# Designing an antibody Fv against an ImmA/IrrE family metallo-endopeptidase

The target is an ImmA/IrrE family metallo-endopeptidase from an unclassified Microbacterium, possibly a single domain of it: MHPLFAAAERLGVSVSSATLPEGTLGAYYAASRRILIDRRLTPEEEVETLAHEIGHVVLGHRALDDPVLEADADAFAAMVLIDPIAYERLERMELCAHDIAEELGVTMPILAAFVAQLRRDSAVARAAARIRAST

The starting Fv, numbered sequentially along each chain, is: VH: QVQLQQSGPELEKPGASVKISCKASGYNFTRTGMNWVKQSHGKSLEWIGLIIPRFGTTSYNQKFRGKATLTVDKSSSTAYMDLLSLTSEDSAVYFCARPGYSSGQYLYWGSGTPVTVSS VL: DIELTQSPAIMSASPGEKVTMTCSASSSVSYFHWYQQKSGTSPKRWIYDASNLISGVPGRFSGSGSGNSYSLTISSVEAEDDATYYCQQVSSSPYTFGSGTKVEIK

Predicted starting complex, target first:
Amino acid sequence: MHPLFAAAERLGVSVSSATLPEGTLGAYYAASRRILIDRRLTPEEEVETLAHEIGHVVLGHRALDDPVLEADADAFAAMVLIDPIAYERLERMELCAHDIAEELGVTMPILAAFVAQLRRDSAVARAAARIRAST
Amino acid sequence: QVQLQQSGPELEKPGASVKISCKASGYNFTRTGMNWVKQSHGKSLEWIGLIIPRFGTTSYNQKFRGKATLTVDKSSSTAYMDLLSLTSEDSAVYFCARPGYSSGQYLYWGSGTPVTVSS
Amino acid sequence: DIELTQSPAIMSASPGEKVTMTCSASSSVSYFHWYQQKSGTSPKRWIYDASNLISGVPGRFSGSGSGNSYSLTISSVEAEDDATYYCQQVSSSPYTFGSGTKVEIK
């Protein structure tokens, strides 16, 4: 069980799996503080999706269909899932992005979100650091 | 605002193939799945399948396996559906549709692409 | 495949009348939606999860039901409600729609 499941519990949010329809990967219901994750995801996809939904929890999101909030949740997930020190070491080895993602055990979209976030000091990065430290 | 701009009407002969496009804007293309729906004249709607652009995974209605192929081009935020070996039964309006982000309560529809197969 | 049977196929109503349409599923479903489609346009999700109105849908619309029996009611129809209404289940692949109820307003 990935440490992020315990992190969700500490935040007072239930996490369960279900067959989610229509290509929905995960969902966070703020009023009932529930996260649903599509049960058909691979373990790597599940963890990425859980990190994204925890981002909504930690950042206090309640709006639906807001691309800014979704981008923040993606950035949060990337910063939680990727150790900056490990990334820096792999980058200095001059590996291509695919090899870096494979070594870090993350998907290419998460690596891209991480790289985009590196150029910014943000509340998202600080929130992710606190979650990373507690797991 | 979410927009799903579909390619224009197609007129084809039996046995041909057609590729329909659905260009997305106003949202993160890779965050949600893209569904495809067929509407025959005077008939109900039929779900064809979906593709999840982030992971490249697809799910098809068994009725359309071998008929429809779903792909995406993430760099242009465009979803595609190929219809193969067209017959008159394939004449319909084809829609792309995506759910809203985390709740699935909204479903945003493309404008529709009419396909006419005539002998 | 879960079959959805809508009734009636066509109905007429005068402004102010109450109308009710039904949708029966061949097996119990958990995710159930209603759509409105006007001539020449794309369908629009109208009611989600059986009873929740999409933002902007007039309060005269309501949905009810669970399991395999669902209904959509318009408490006092208006001219703009002239459309075809479809039910849909997304609980089990393949997702399926009903054949529609066409509401004609006089």

All structures and binding effects described here are computed, not measured.

## 1. Heavy-chain Y101F and light-chain Y95K

What happens when heavy-chain Y101F, in CDR-H3, is paired with light-chain Y95K, in CDR-L3? Predicted binding is greatly reduced, and the starting Fv remains the working design.

Heavy-chain Y101 rests against target E70 and makes a backbone hydrogen bond to target D65. Light-chain Y95 lies against target P21 and E22 and hydrogen-bonds to the latter's backbone. The replacements remove a hydroxyl at one site and an aromatic ring at the other. No reliable pose emerges to show which matters.

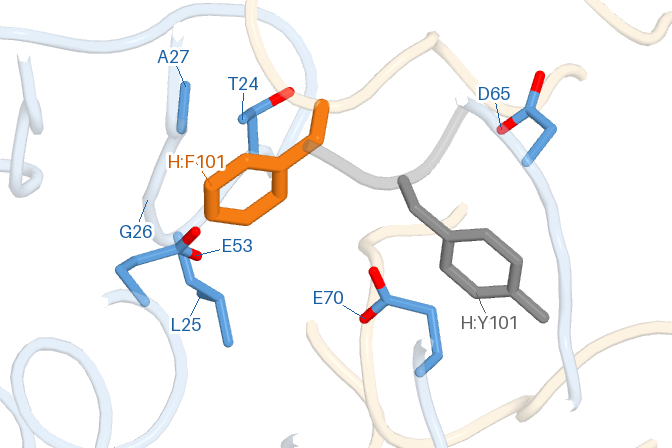
Heavy-chain Y101F is overlaid on the earlier pose near target L25, D65 and E70, with the old side chain gray, the new one orange and target residues blue. Dashes in these pictures mark polar contacts in a single prediction; the text counts only contacts that most of the models share.

## 2. Heavy-chain S102L/L107I

How does CDR-H3 respond to heavy-chain S102L/L107I? This design is predicted to bind much worse and is set aside.

Heavy-chain S102 hydrogen-bonds to target E70, which a leucine side chain cannot do, while heavy-chain L107 only grazes target E22. Losing a polar partner for the acid could be costly, but the new complex is too uncertain to separate the two replacements.

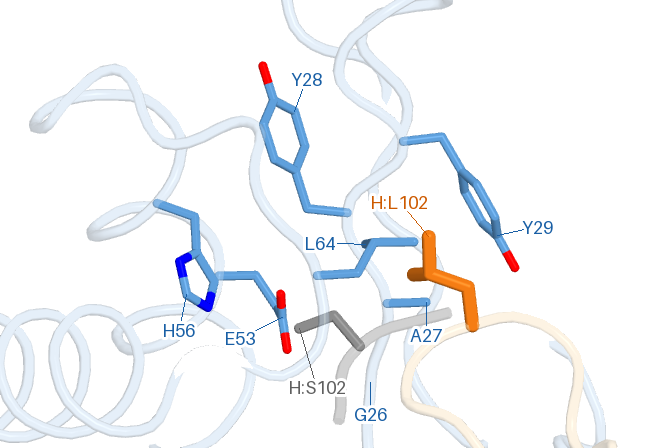
Heavy-chain S102L is overlaid on the earlier pose near target A27, Y29 and L64.

## 3. Heavy-chain Y101K

What does heavy-chain Y101K do on its own? Predicted binding is reduced, so the tyrosine stays.

Lysine might seem a natural partner for target D65 and E70, the acids that the tyrosine contacts. Yet the Fv finds no dependable placement, suggesting that a complementary charge is not enough here.

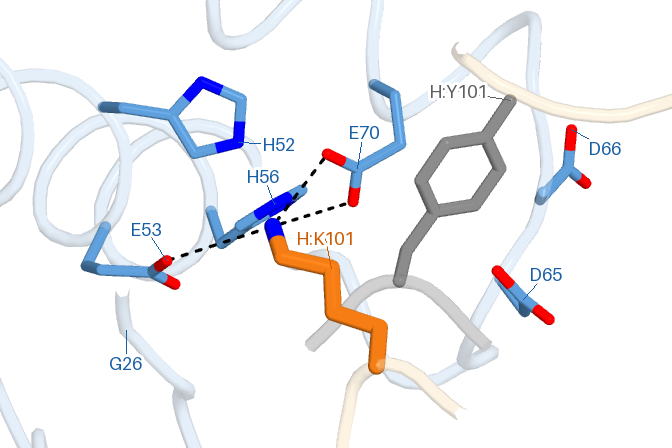
Heavy-chain Y101K is shown with target H52, E53, D65 and E70.

## 4. Heavy-chain I52G/Y101W

What follows from heavy-chain I52G/Y101W, which shrinks one side chain and enlarges another? The pair is predicted to bind worse and is dropped.

Heavy-chain I52, in CDR-H2, sits against target G23 and L25, and glycine gives up that nonpolar surface. Tryptophan puts a larger ring where the tyrosine met target E70. Either could disturb the fit, and the modelled pose is too unsettled to tell.

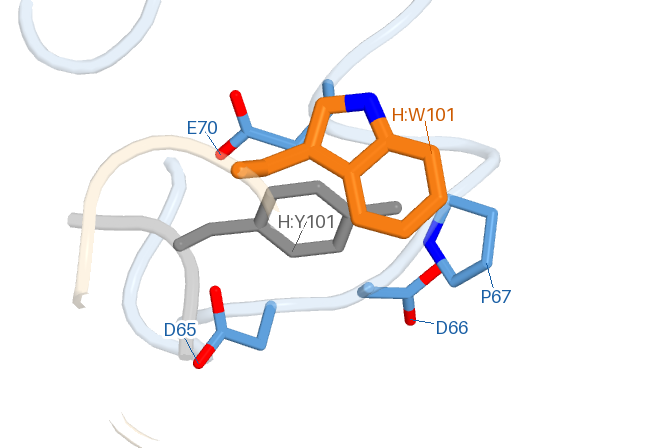
Heavy-chain Y101W is shown with target D65, P67 and E70.

## 5. Heavy-chain P99Q

What is the effect of heavy-chain P99Q, near the start of CDR-H3? Predicted binding is greatly improved, and this becomes the working design.

The proline leans on target E22 but has no hydrogen-bond donor. Glutamine hydrogen-bonds to the backbone of target E22 and G23 and fits against G23. Its amide probably suits this loop because glycine leaves the backbone accessible.

The pose also shifts. Heavy-chain S59 gains a hydrogen bond to target E22, and heavy-chain Y101 now lies against target L25 and pairs with its backbone. Heavy-chain R31 loses its contacts with target H52 and its salt bridge to target E53. The gain may reflect this whole rearrangement.

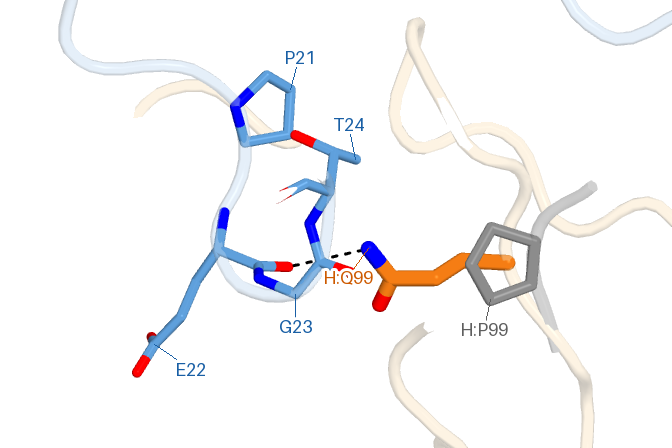
Heavy-chain P99Q is shown beside target E22 and G23, with the old binder overlaid on the new pose.

## 6. Heavy-chain Y101Q and light-chain Y95K

With heavy-chain Q99 in place, how does heavy-chain Y101Q fare alongside light-chain Y95K? The combination is predicted to bind better, and both replacements enter the working design.

Heavy-chain Q101 keeps the tyrosine's backbone bonds to target L25, G26 and D65 and its packing against target L25 and H52. It gives up packing on target G26 but adds a hydrogen bond to target E53, a plausible benefit of a flexible amide.

Light-chain K95 preserves the bond to the backbone of target E22 but loses the tyrosine's other contacts with that residue, and it forms no salt bridge. Light-chain Y31 also leaves target L20. Neither replacement can take sole credit. Light-chain Y95K was part of design 1 too, so its effect may depend on the surrounding residues and pose.

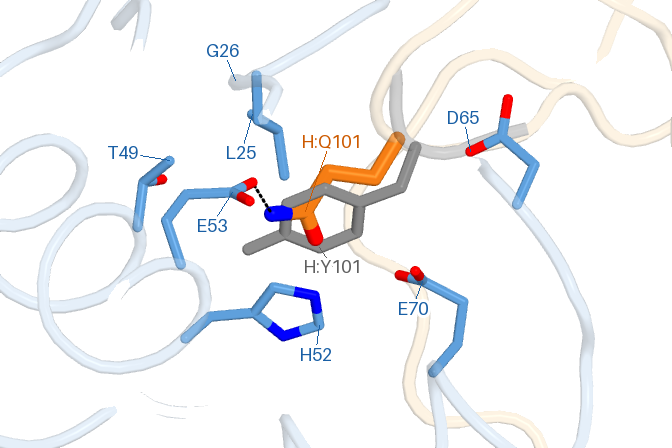
Heavy-chain Y101Q is shown with target L25, G26, H52, E53 and D65.

## 7. Light-chain S93Y

What comes of a larger side chain in CDR-L3, through light-chain S93Y? Predicted binding is essentially unchanged, and the serine is kept.

Both residues merely brush target E22, so the ring finds little to hold. A new hydrogen bond from heavy-chain Q101 to target H52 brings no evident benefit.

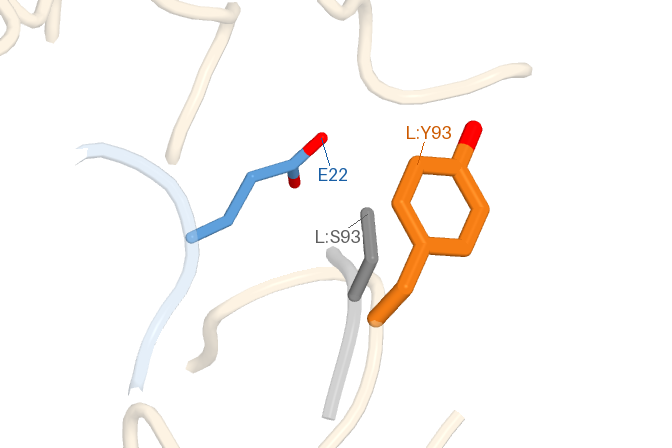
Light-chain S93Y is shown with target E22.

## 8. Light-chain Y48S

How about light-chain Y48S, a replacement in the framework? The design is predicted to bind worse and is not carried forward.

The tyrosine both packs against target L64 and hydrogen-bonds to its backbone. Serine makes no lasting contact with the target. It still has a hydroxyl, but apparently lacks the reach and surface that the ring provides.

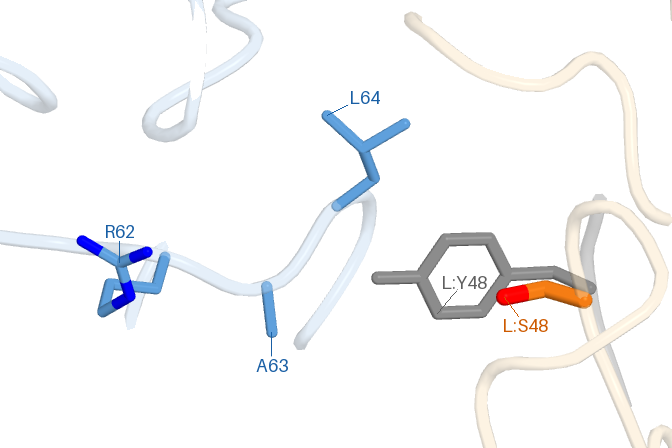
Light-chain Y48S is shown with target R62, A63 and L64.

## 9. Heavy-chain F29D

What happens when heavy-chain F29D puts an acid in CDR-H1? Predicted binding stays about the same, and the working design keeps its phenylalanine.

The ring lies against target D74, P109 and I110. Aspartate loses that packing and sits near the like charge of target E70. Meanwhile heavy-chain R54 gains a salt bridge to target D74, and heavy-chain F55 meets target T107. These gains may offset the loss, or the ring may contribute little.

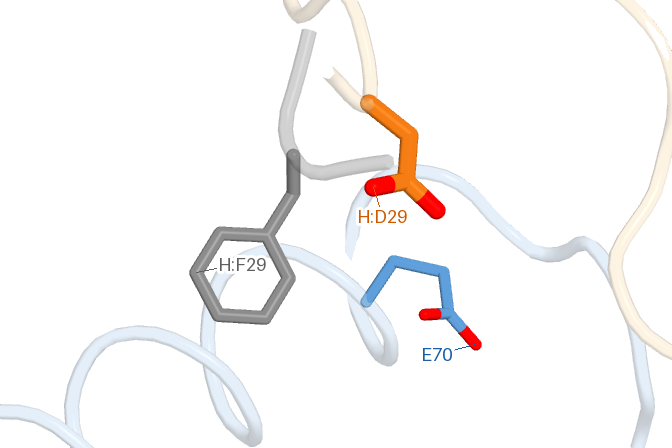
Heavy-chain F29D is shown near target E70, with the old binder overlaid on the new pose.

## 10. Heavy-chain S102T/S103T

What do two added methyl groups do in heavy-chain S102T/S103T? Predicted binding is reduced, and both serines stay.

Heavy-chain T102 keeps the serine's packing on target A27 and L64 but loses hydrogen bonds to target D65 and the backbone of target G26. Heavy-chain T103 loses both of its predecessor's bonds to target D65 and only skims target P21.

Heavy-chain R31 leaves target L25, and new polar contacts from heavy-chain R31, R54 and Q101 do not appear to compensate. Branching next to the backbone may distort this turn, though neither threonine is tested alone.

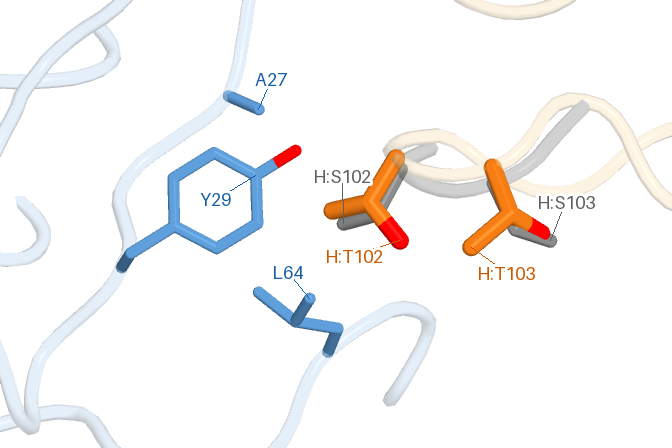
Heavy-chain S102T/S103T is shown near target A27, Y29 and L64, with the old binder overlaid on the new pose.

## 11. Heavy-chain S59D/S103Y

How does heavy-chain S59D/S103Y, spanning CDR-H2 and CDR-H3, compare? It is predicted to bind far worse, leaving the working design as it is.

Heavy-chain S59 hydrogen-bonds to target E22, whereas aspartate brings a negative charge close to that acid. Heavy-chain Y103 trades the serine's bonds to target D65 for packing on target Y29. Repulsion and added bulk are both plausible causes, but their shares are unknown.

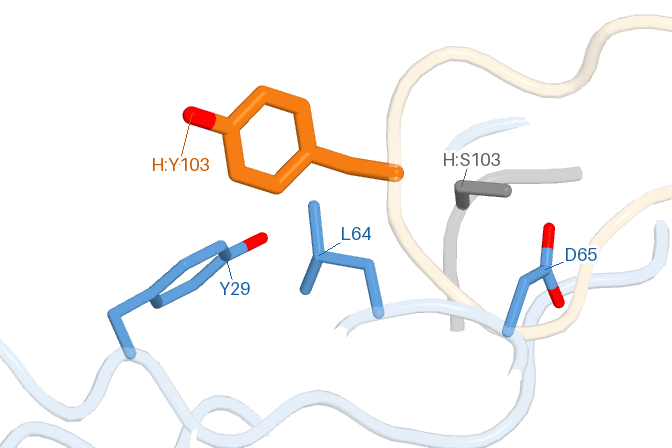
Heavy-chain S103Y is shown with target Y29, L64 and D65.

## 12. Light-chain S93D

What does an acid do in CDR-L3, with light-chain S93D? Predicted binding is about the same, and the replacement is not adopted.

The aspartate lies near the like charge of target E22, which the serine hardly contacts. Heavy-chain Q101 again gains a bond to target H52. With tyrosine also tolerated, light-chain position 93 seems peripheral, perhaps leaving room for water to screen the charge.

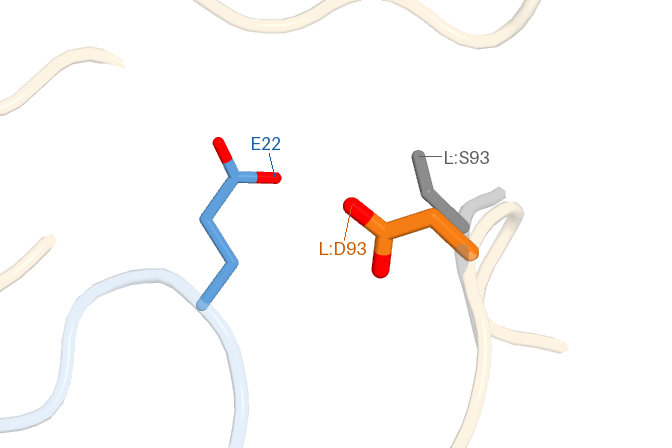
Light-chain S93D is shown with target E22.

## 13. Heavy-chain S103N

What happens with heavy-chain S103N alone? Predicted binding is effectively unchanged, so the serine remains.

Asparagine loses both hydrogen bonds to target D65 and makes only glancing contact with target P21. Those bonds therefore look dispensable, and their loss alone is unlikely to explain designs 10 and 11. Suspicion moves to the accompanying replacements, or to the particular shapes of threonine and tyrosine.

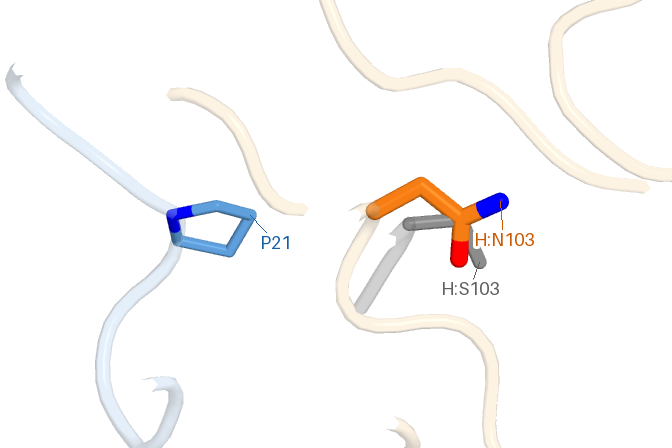
Heavy-chain S103N is shown near target P21, with the old binder overlaid on the new pose.

## 14. Heavy-chain F29L

How does an aliphatic side chain serve in CDR-H1, through heavy-chain F29L? The design is predicted to bind about as well as the working design, which stands.

Leucine settles against target P67 and E70 instead of target D74, P109 and I110, and heavy-chain Q101 adds packing on target D65. Since aspartate is tolerated too, the ring's original contacts appear replaceable.

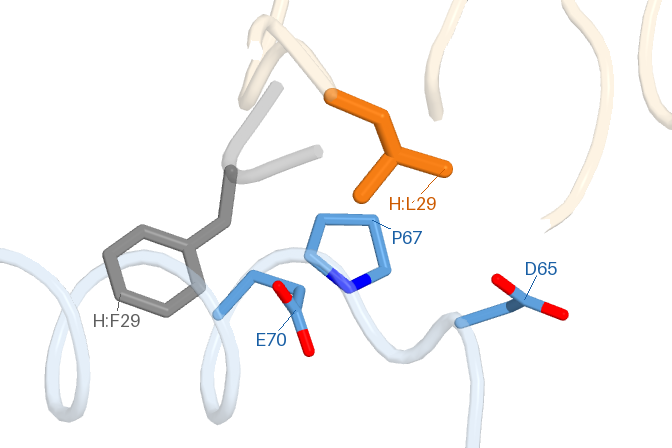
Heavy-chain F29L is shown near target D65, P67 and E70, with the old binder overlaid on the new pose.

## 15. Heavy-chain Q99L/L107I

What is the result of heavy-chain Q99L/L107I in CDR-H3? Predicted binding is sharply reduced, and neither replacement is kept.

Leucine is close to glutamine in size, but its side chain cannot hydrogen-bond to the backbone of target E22 and G23. Isoleucine changes the branching of heavy-chain L107, which now rests on target D65. No trustworthy pose results. Losing the amide is a reasonable explanation, but heavy-chain L107I also appears in design 2 and could contribute to both setbacks.

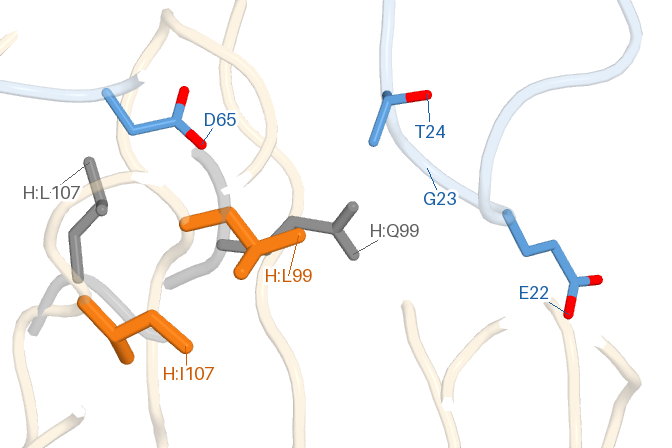
Heavy-chain Q99L/L107I is overlaid on the earlier pose near target E22, G23 and D65.

## What this target wants from a binder

The best overall is design 6, carrying heavy-chain P99Q/Y101Q and light-chain Y95K. It is predicted to bind far better than the starting Fv, although its modelled interface is only moderately certain.

Its sequence is: VH: QVQLQQSGPELEKPGASVKISCKASGYNFTRTGMNWVKQSHGKSLEWIGLIIPRFGTTSYNQKFRGKATLTVDKSSSTAYMDLLSLTSEDSAVYFCARQGQSSGQYLYWGSGTPVTVSS VL: DIELTQSPAIMSASPGEKVTMTCSASSSVSYFHWYQQKSGTSPKRWIYDASNLISGVPGRFSGSGSGNSYSLTISSVEAEDDATYYCQQVSSSPKTFGSGTKVEIK

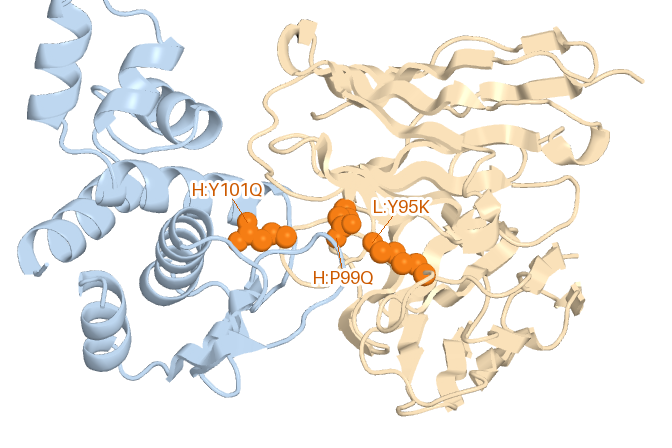
The whole final complex is shown with the target pale blue, the binder pale orange and the side chains that differ from the start as orange spheres.

The predictions favor a binder that hydrogen-bonds to the target's backbone from E22 to G26 while also holding target L64 and D65. The clearest preference is for glutamine at heavy-chain position 99. Glutamine at heavy-chain 101, reaching target E53, is favored together with lysine at light-chain 95. Light-chain 48 does better with tyrosine's ring and reach than with serine.

Small hydroxyl side chains at heavy-chain 59 and 102 and leucine at heavy-chain 107 are worth preserving, though the evidence comes only from paired replacements. Heavy-chain R31 and R54 form salt bridges with target E48, and R54 with target E44 as well, but neither is tested directly. Heavy-chain 29 and light-chain 93 tolerate varied side chains, and heavy-chain 103 accepts asparagine.

The predictions argue against adding a positive charge simply because acids are nearby, as with heavy-chain Y101K in the starting Fv. More tentatively, they discourage an acid at heavy-chain 59, nonpolar side chains at heavy-chain 99, and bulky or branched ones at heavy-chain 102 and 103.